# A nanobody against a putative aldolase

## The starting interface

The starting design is a nanobody that sits with its three CDR loops and part of its framework against strands and loops of the target, a putative 4-hydroxy-4-methyl-2-oxoglutarate aldolase. All structures and binding changes here are computed predictions, not laboratory measurements. Numbering runs sequentially along each chain rather than following an antibody scheme.

Target: MSDALDPSVLDALKKYDAPTLSNAIELFDVRPRDEGYMSHDIRCQFPDLGVMVGYAATATMRARGASEGYSPDALAAHVQAVPGPRIVVVQDLDERPAHGALWGEVMATTFTALGCLGTVTDGSVRDLDEAHAIGFRFFAPAVTVSHGYARVEGVGEPVRVGGITVRPGDLLHADKHGVLLIPHEIAAELPAAADRIIAAEQELIGWIRSPEFDPEQLPERRATMKAAFTQASERSR

Starting design: QVQLQESGGGLVQPGGSLRLSCAASGTIDDIDLLGWYRQAPGKERELVASIDKRRGAYYAESVEGRFTISRDNVKNTLYLQMNSLKPEDTAMYYCRDFDSNSWGQGTQVTVSS

The binder's Asp32 (CDR1) and Asp99 (CDR3) form salt bridges with target Arg160, while its Leu33 rests against target Arg160 and Thr165. In CDR2, Asp52 hydrogen-bonds to target Thr165, Arg54 pairs with target Glu35, and Arg55 with target Asp170. The binder's Tyr58 lies across target Pro158, Arg167 and Pro168, and framework residues Tyr37 and Leu47 meet target Glu157.

Every replacement is made in the binder, starting from the best design so far.

## The CDR loops and their edges

Problem: Is p.Asp99Gly, in CDR3, predicted to strengthen or weaken the complex?

Solution: It is predicted to weaken it greatly. Asp99 offers a negative charge to target Arg160, which projects from a strand. Glycine has no side chain to do this, and the variant cannot be placed reliably on the target. The lost salt bridge is a likely cause, though a more flexible loop may contribute. Asp99 stays.

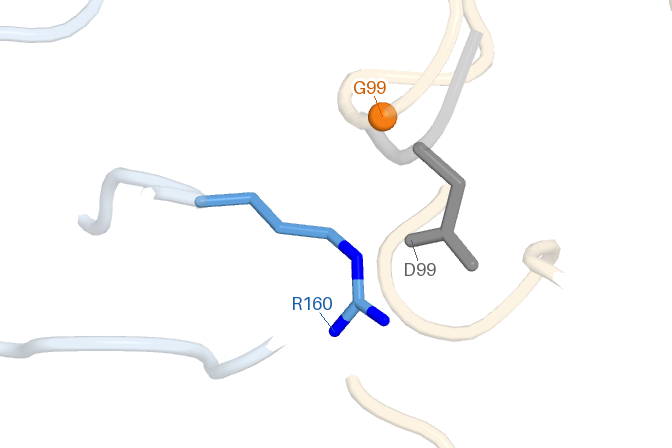
The p.Asp99Gly replacement beside target Arg160, with the old side chain gray, the new one orange and target residues blue. Dashes in these pictures mark polar contacts in a single prediction; the text follows the consensus of the predictions, so the two can differ.

Problem: Is the p.Ile28Leu variant, altered in CDR1, expected to bind more tightly than the best design so far?

Solution: No, predicted binding is essentially unchanged. The two hydrophobic side chains differ only in branching, and neither keeps steady contact with the target. Ile28 stays.

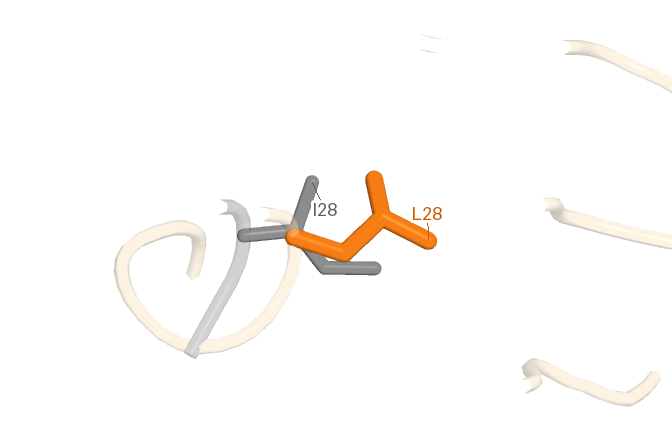
The p.Ile28Leu replacement, with no target residue near enough to draw.

Problem: After p.Leu33Asp in CDR1, with p.Ser50Gly and p.Tyr58Lys in CDR2, does predicted binding go down?

Solution: Yes, steeply, and no dependable binding arrangement emerges. Aspartate puts a charge where leucine covers target Arg160 and Thr165. Lysine replaces a ring suited to the target's prolines and brings positive charge near target Arg167. Glycine removes a faint contact with target Pro158. Any of these could be responsible, and none is kept.

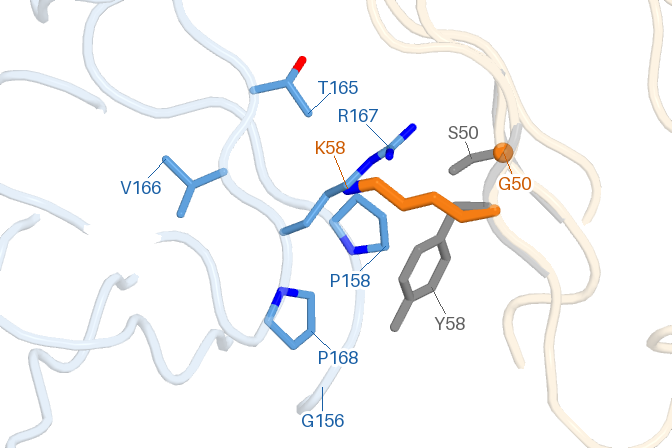
The p.Tyr58Lys and p.Ser50Gly replacements laid onto the earlier design's pose, near target Pro158, Thr165, Arg167 and Pro168.

Problem: Imagine a variant that differs only by p.Asn101Asp, in CDR3. How would its predicted affinity compare?

Solution: It would be roughly unchanged. Asn101 only grazes target Arg62 and Leu93, whereas aspartate forms a salt bridge with the first and settles against the second. The contacts look more favorable, so they do not explain the level result. The variant is set aside.

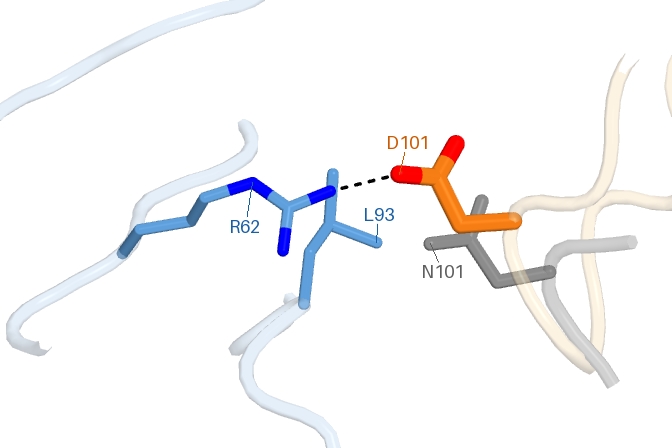
The p.Asn101Asp replacement beside target Arg62 and Leu93.

Problem: Does p.Ser100Arg, in CDR3, leave predicted binding better or worse?

Solution: Neither; it looks about equal. Serine has no lasting contact with the target, and the much longer arginine finds none either, which probably explains why the added charge is tolerated. Ser100 stays.

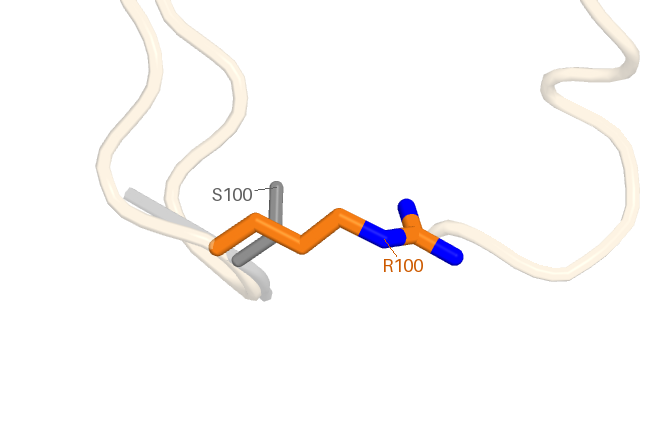
The p.Ser100Arg replacement, with no target residue within drawing range.

Problem: Do p.Asp32Ser in CDR1 and p.Ser50Gly in CDR2 together hurt predicted binding?

Solution: Yes, badly, leaving the binder's position uncertain. Serine is uncharged and cannot keep Asp32's salt bridge to target Arg160. Glycine at 50 gives up only a light touch on target Pro158, but may loosen CDR2. It also appears in the earlier triple variant, never alone, so the effects cannot be separated. Both replacements are dropped.

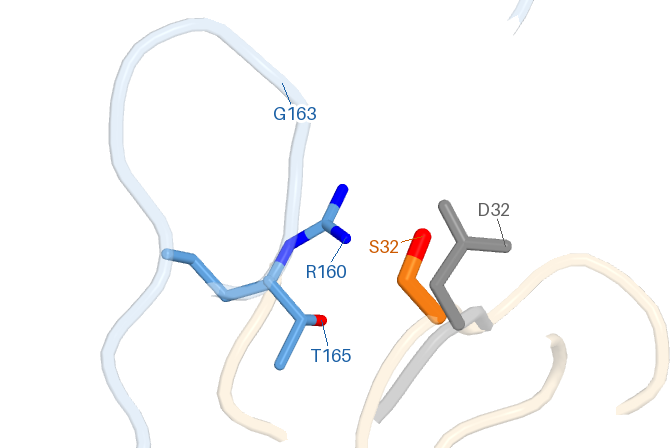
The p.Asp32Ser replacement laid onto the earlier design's pose, near target Arg160, Gly163 and Thr165.

## Around target Arg160, Thr165 and Arg167

Problem: Are p.Asp52Glu in CDR2 and p.Asn101Asp in CDR3 together predicted to strengthen or weaken the complex?

Solution: They are predicted to strengthen it. Asp52 hydrogen-bonds to target Thr165. Glutamate, one carbon longer, lies against that threonine and reaches target Arg167 for a salt bridge, while the binder's Asp32 gains a hydrogen bond to Thr165. Asp101 merely brushes target Arg62 here. Since p.Asn101Asp alone makes little difference, Glu52 is the likelier source of the gain, though the two could cooperate. Both are carried forward.

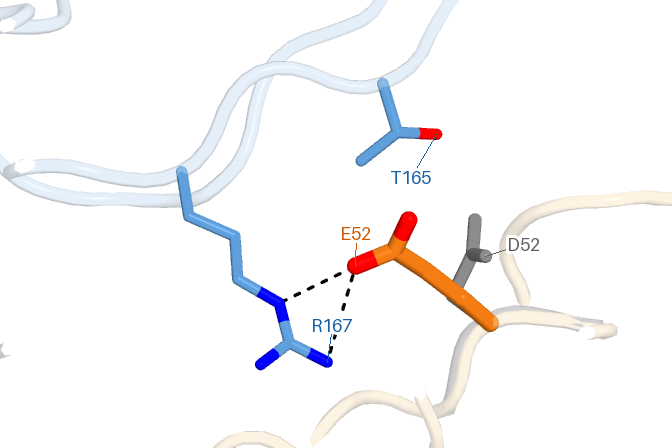
The p.Asp52Glu replacement beside target Thr165 and Arg167.

Problem: Is a variant with p.Glu52Arg, p.Arg55His and p.Gly56Glu, all in CDR2, expected to bind more tightly than the best design so far?

Solution: No, predicted binding is far weaker, with no trustworthy placement. Arg52 reverses the charge facing target Arg167. Histidine is shorter than Arg55 and mostly neutral, a poor partner for target Asp170. Glutamate may strain the backbone where Gly56 hydrogen-bonds to target Arg167. Their separate costs are unknown, and none is kept.

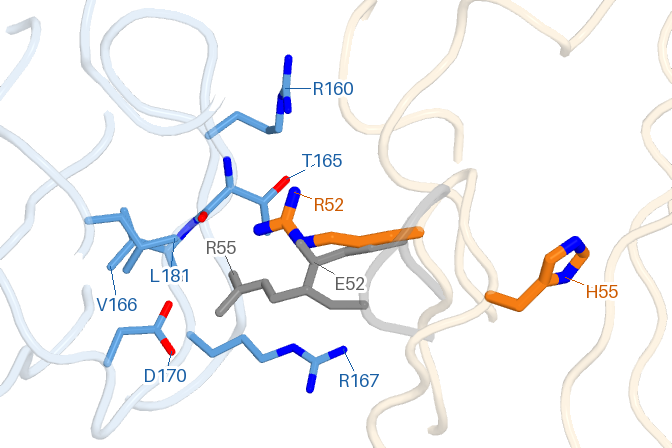
The p.Glu52Arg and p.Arg55His replacements laid onto the earlier design's pose, near target Thr165, Arg167 and Asp170.

Problem: After p.Asp32Arg in CDR1 and p.Arg54His in CDR2, does predicted binding go down?

Solution: Yes, sharply, and the modelled complex becomes unreliable. Arginine at 32 would face target Arg160 with a like charge. Histidine at 54 is unlikely to preserve the salt bridge to target Glu35, and may fit differently against target Pro32. Either change could matter, and both are discarded.

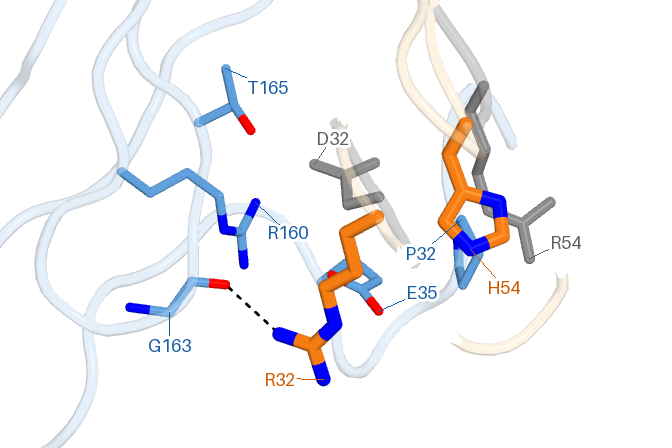
The p.Arg54His and p.Asp32Arg replacements near target Pro32, Glu35, Arg160 and Thr165.

Problem: Imagine a variant that differs only by p.Ser50Lys and p.Ala57Asn, both in CDR2. How would its predicted affinity compare?

Solution: It would be much lower, with no clear way of sitting on the target. The binder's Ser50 and Ala57 only skim target Pro158 and Arg167, respectively, so lost contacts explain little. A long, charged lysine may crowd the interface, or asparagine may disturb the loop. Neither is kept.

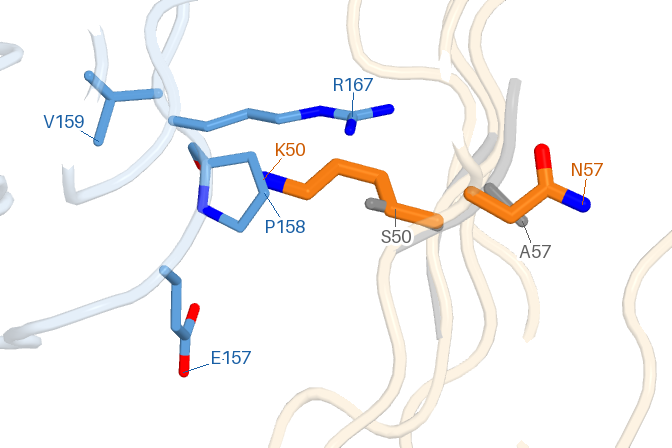
The p.Ser50Lys and p.Ala57Asn replacements laid onto the earlier design's pose, near target Glu157, Pro158, Val159 and Arg167.

Problem: Does p.Asp32Gly, in CDR1, leave predicted binding better or worse?

Solution: Much worse, and the binder has no convincing placement. Glycine removes both the salt bridge to target Arg160 and the hydrogen bond to target Thr165. With nothing else changed, this suggests that the present design relies on the aspartate, either for those bonds or for the shape of CDR1. The replacement is not adopted.

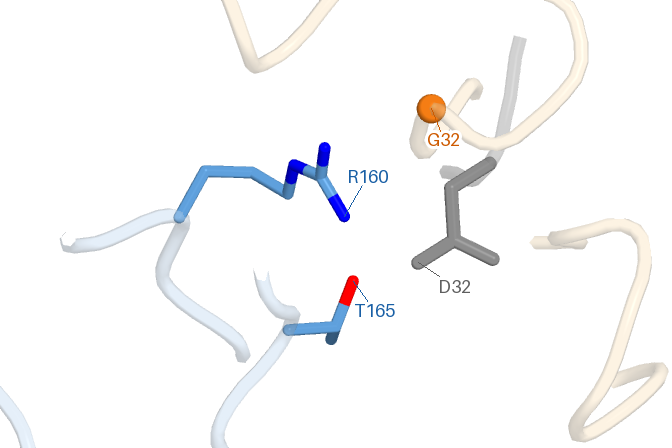
The p.Asp32Gly replacement beside target Arg160 and Thr165.

## CDR3 and the Arg160 strand

Problem: Does p.Phe98Val, in CDR3, hurt predicted binding?

Solution: No, it helps. Despite its size, phenylalanine makes only glancing contact with target Pro158 and Arg160. Valine nestles against Arg160, and the binder's Arg96 gains a salt bridge to target Glu157. The compact side chain may let CDR3 sit more snugly. Val98 is carried forward.

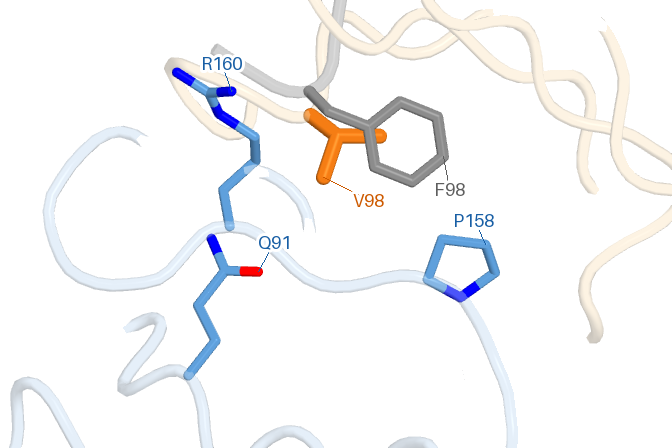
The p.Phe98Val replacement near target Gln91, Pro158 and Arg160.

Problem: Are p.Tyr58Leu in CDR2 and p.Asp99Trp in CDR3 together predicted to strengthen or weaken the complex?

Solution: They are predicted to weaken it greatly. Leucine still meets target Pro158 and Arg167 but misses Pro168. Tryptophan spreads over target Pro158, Val159, Arg160 and Thr165 but gives up the salt bridge. Meanwhile, the binder's Leu33 loses contact with target Arg160 and Thr165, and its Arg55 loses a hydrogen bond to the Thr165 backbone. The bulky ring may displace useful neighbors, and the result agrees with p.Asp99Gly, though Leu58 could share the blame. Neither is kept.

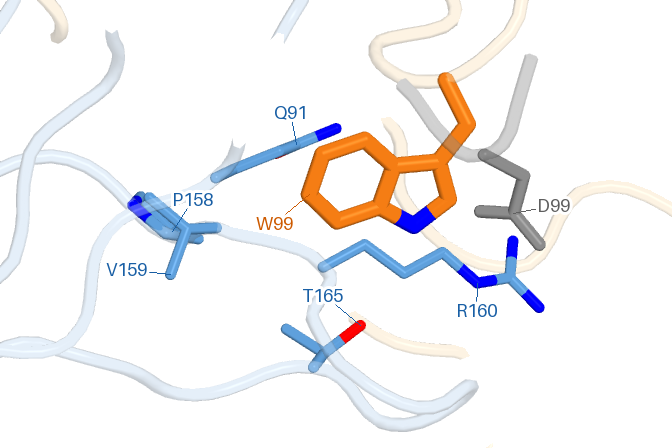
The p.Asp99Trp replacement near target Gln91, Pro158, Val159, Arg160 and Thr165.

## CDR1 and CDR2

Problem: Is a variant with p.Asp32Gly in CDR1, plus p.Arg54Thr and p.Ala57Pro in CDR2, expected to bind more tightly than the best design so far?

Solution: Yes, it is predicted to bind more tightly. Gly32 gives up the salt bridge to target Arg160 and the hydrogen bond to target Thr165. Thr54 leans on target Glu35 without arginine's salt bridge, and Pro57, like alanine, just grazes target Arg167. The binder's Tyr37 and Arg96 also lose their bonds to target Glu157, and its Arg55 loses a backbone hydrogen bond to target Arg167.

These contacts do not explain the gain. Proline might stiffen CDR2 usefully, but no variant isolates it. Glycine at 32, so costly earlier, is tolerated alongside Val98, Thr54 and Pro57, so its effect appears to depend on the surrounding sequence. All three replacements are carried forward.

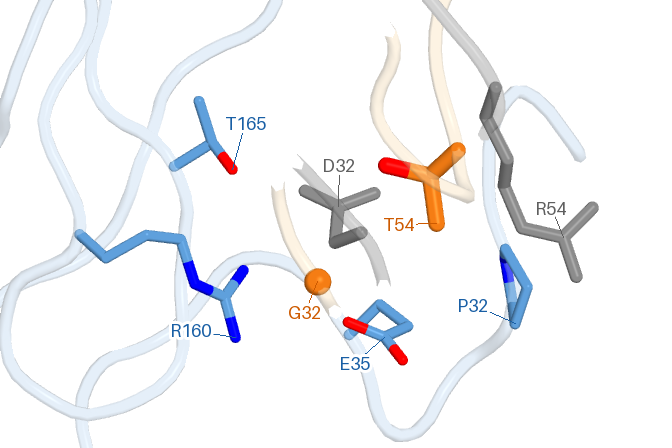
The p.Arg54Thr and p.Asp32Gly replacements near target Pro32, Glu35, Arg160 and Thr165.

Problem: After p.Thr54Ala, in CDR2, does predicted binding go down?

Solution: Yes, a long way. Threonine rests against target Glu35, which alanine scarcely reaches. The binder's Arg55 also loses its hydrogen bond to the backbone of target Thr165, although Glu52 gains one to that residue. Position 54 may need enough side chain to brace CDR2 against the Glu35 loop, as both arginine and threonine can. Thr54 stays.

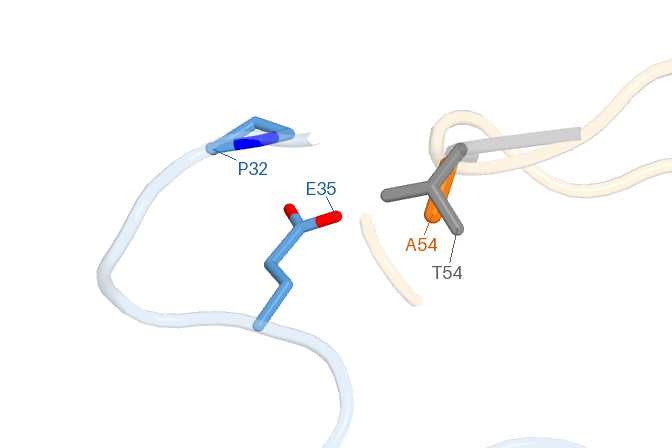
The p.Thr54Ala replacement beside target Pro32 and Glu35.

Problem: Imagine a variant that differs only by p.Asp30Ser, in CDR1. How would its predicted affinity compare?

Solution: It would be comparable. Neither side chain engages the target steadily, so this negative charge seems dispensable. Asp30 stays.

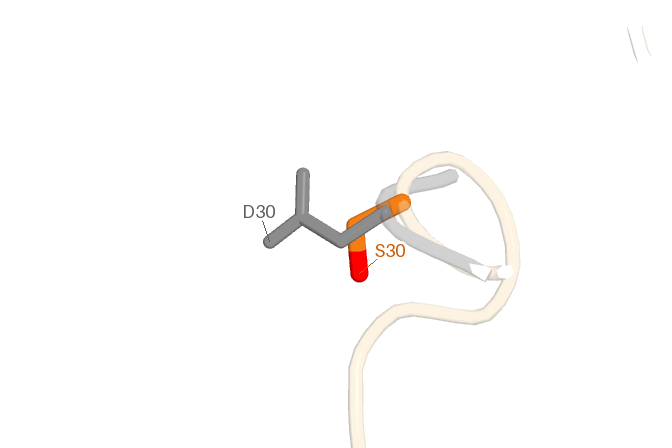
The p.Asp30Ser replacement, with no target residue close enough to show.

Problem: In this altered background, does p.Ile28Leu leave predicted binding better or worse?

Solution: Neither; it again looks about equal. Position 28 remains without a stable target contact. The binder's Thr54 picks up contact with target Pro32, to no evident benefit. Ile28 stays.

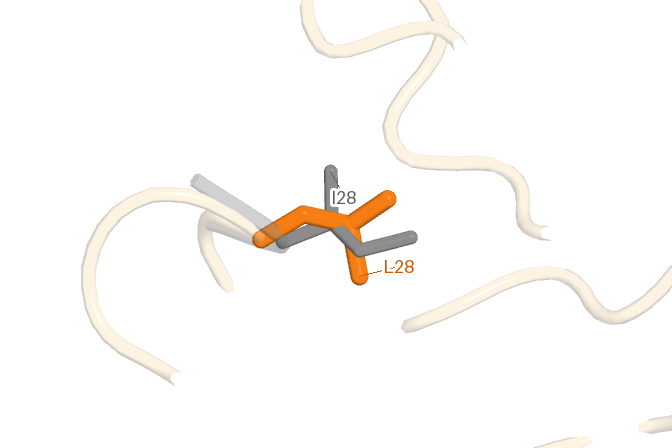
The p.Ile28Leu replacement, with no target residue in drawing range.

## What this target wants

The best design overall carries p.Asp32Gly, p.Asp52Glu, p.Arg54Thr, p.Ala57Pro, p.Phe98Val and p.Asn101Asp. It is predicted to bind far better than the starting design, with a confidently modelled interface.

Final design: QVQLQESGGGLVQPGGSLRLSCAASGTIDDIGLLGWYRQAPGKERELVASIEKTRGPYYAESVEGRFTISRDNVKNTLYLQMNSLKPEDTAMYYCRDVDSDSWGQGTQVTVSS

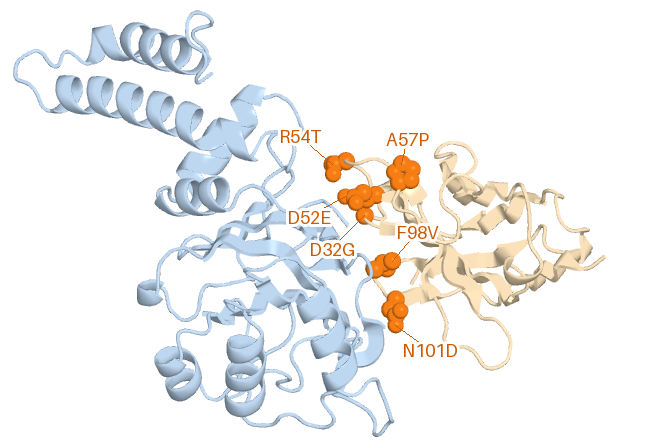
The whole final complex, with the target pale blue, the binder pale orange and side chains that differ from the start shown as orange spheres.

The predictions favor acidic side chains facing the target's arginines. Binder Asp99 pairs with target Arg160, and Glu52 has the length to reach target Arg167. Binder Asp101 pairs with target Arg62, although it brings no gain alone.

Around these, they favor a compact valine at binder position 98, which lies against target Arg160 and hydrogen-bonds through its backbone to target Gln91. At 54, threonine is preferred to alanine against target Glu35. The binder's Leu33, Leu47 and Tyr58 cover the target's stretch from Glu157 to Arg167, its Arg55 pairs with target Asp170, and its Gly56 backbone bonds to target Arg167. These residues are worth retaining, though none is tested alone.

The predictions argue against removing the acid at 99 or trimming 54 to alanine. Less certainly, they disfavor positive charge at 32 or 52 and replacing the serine at 50. Glycine at 32 is supported only in the company of the later replacements. Binder positions 28, 30 and 100 appear to offer little to gain.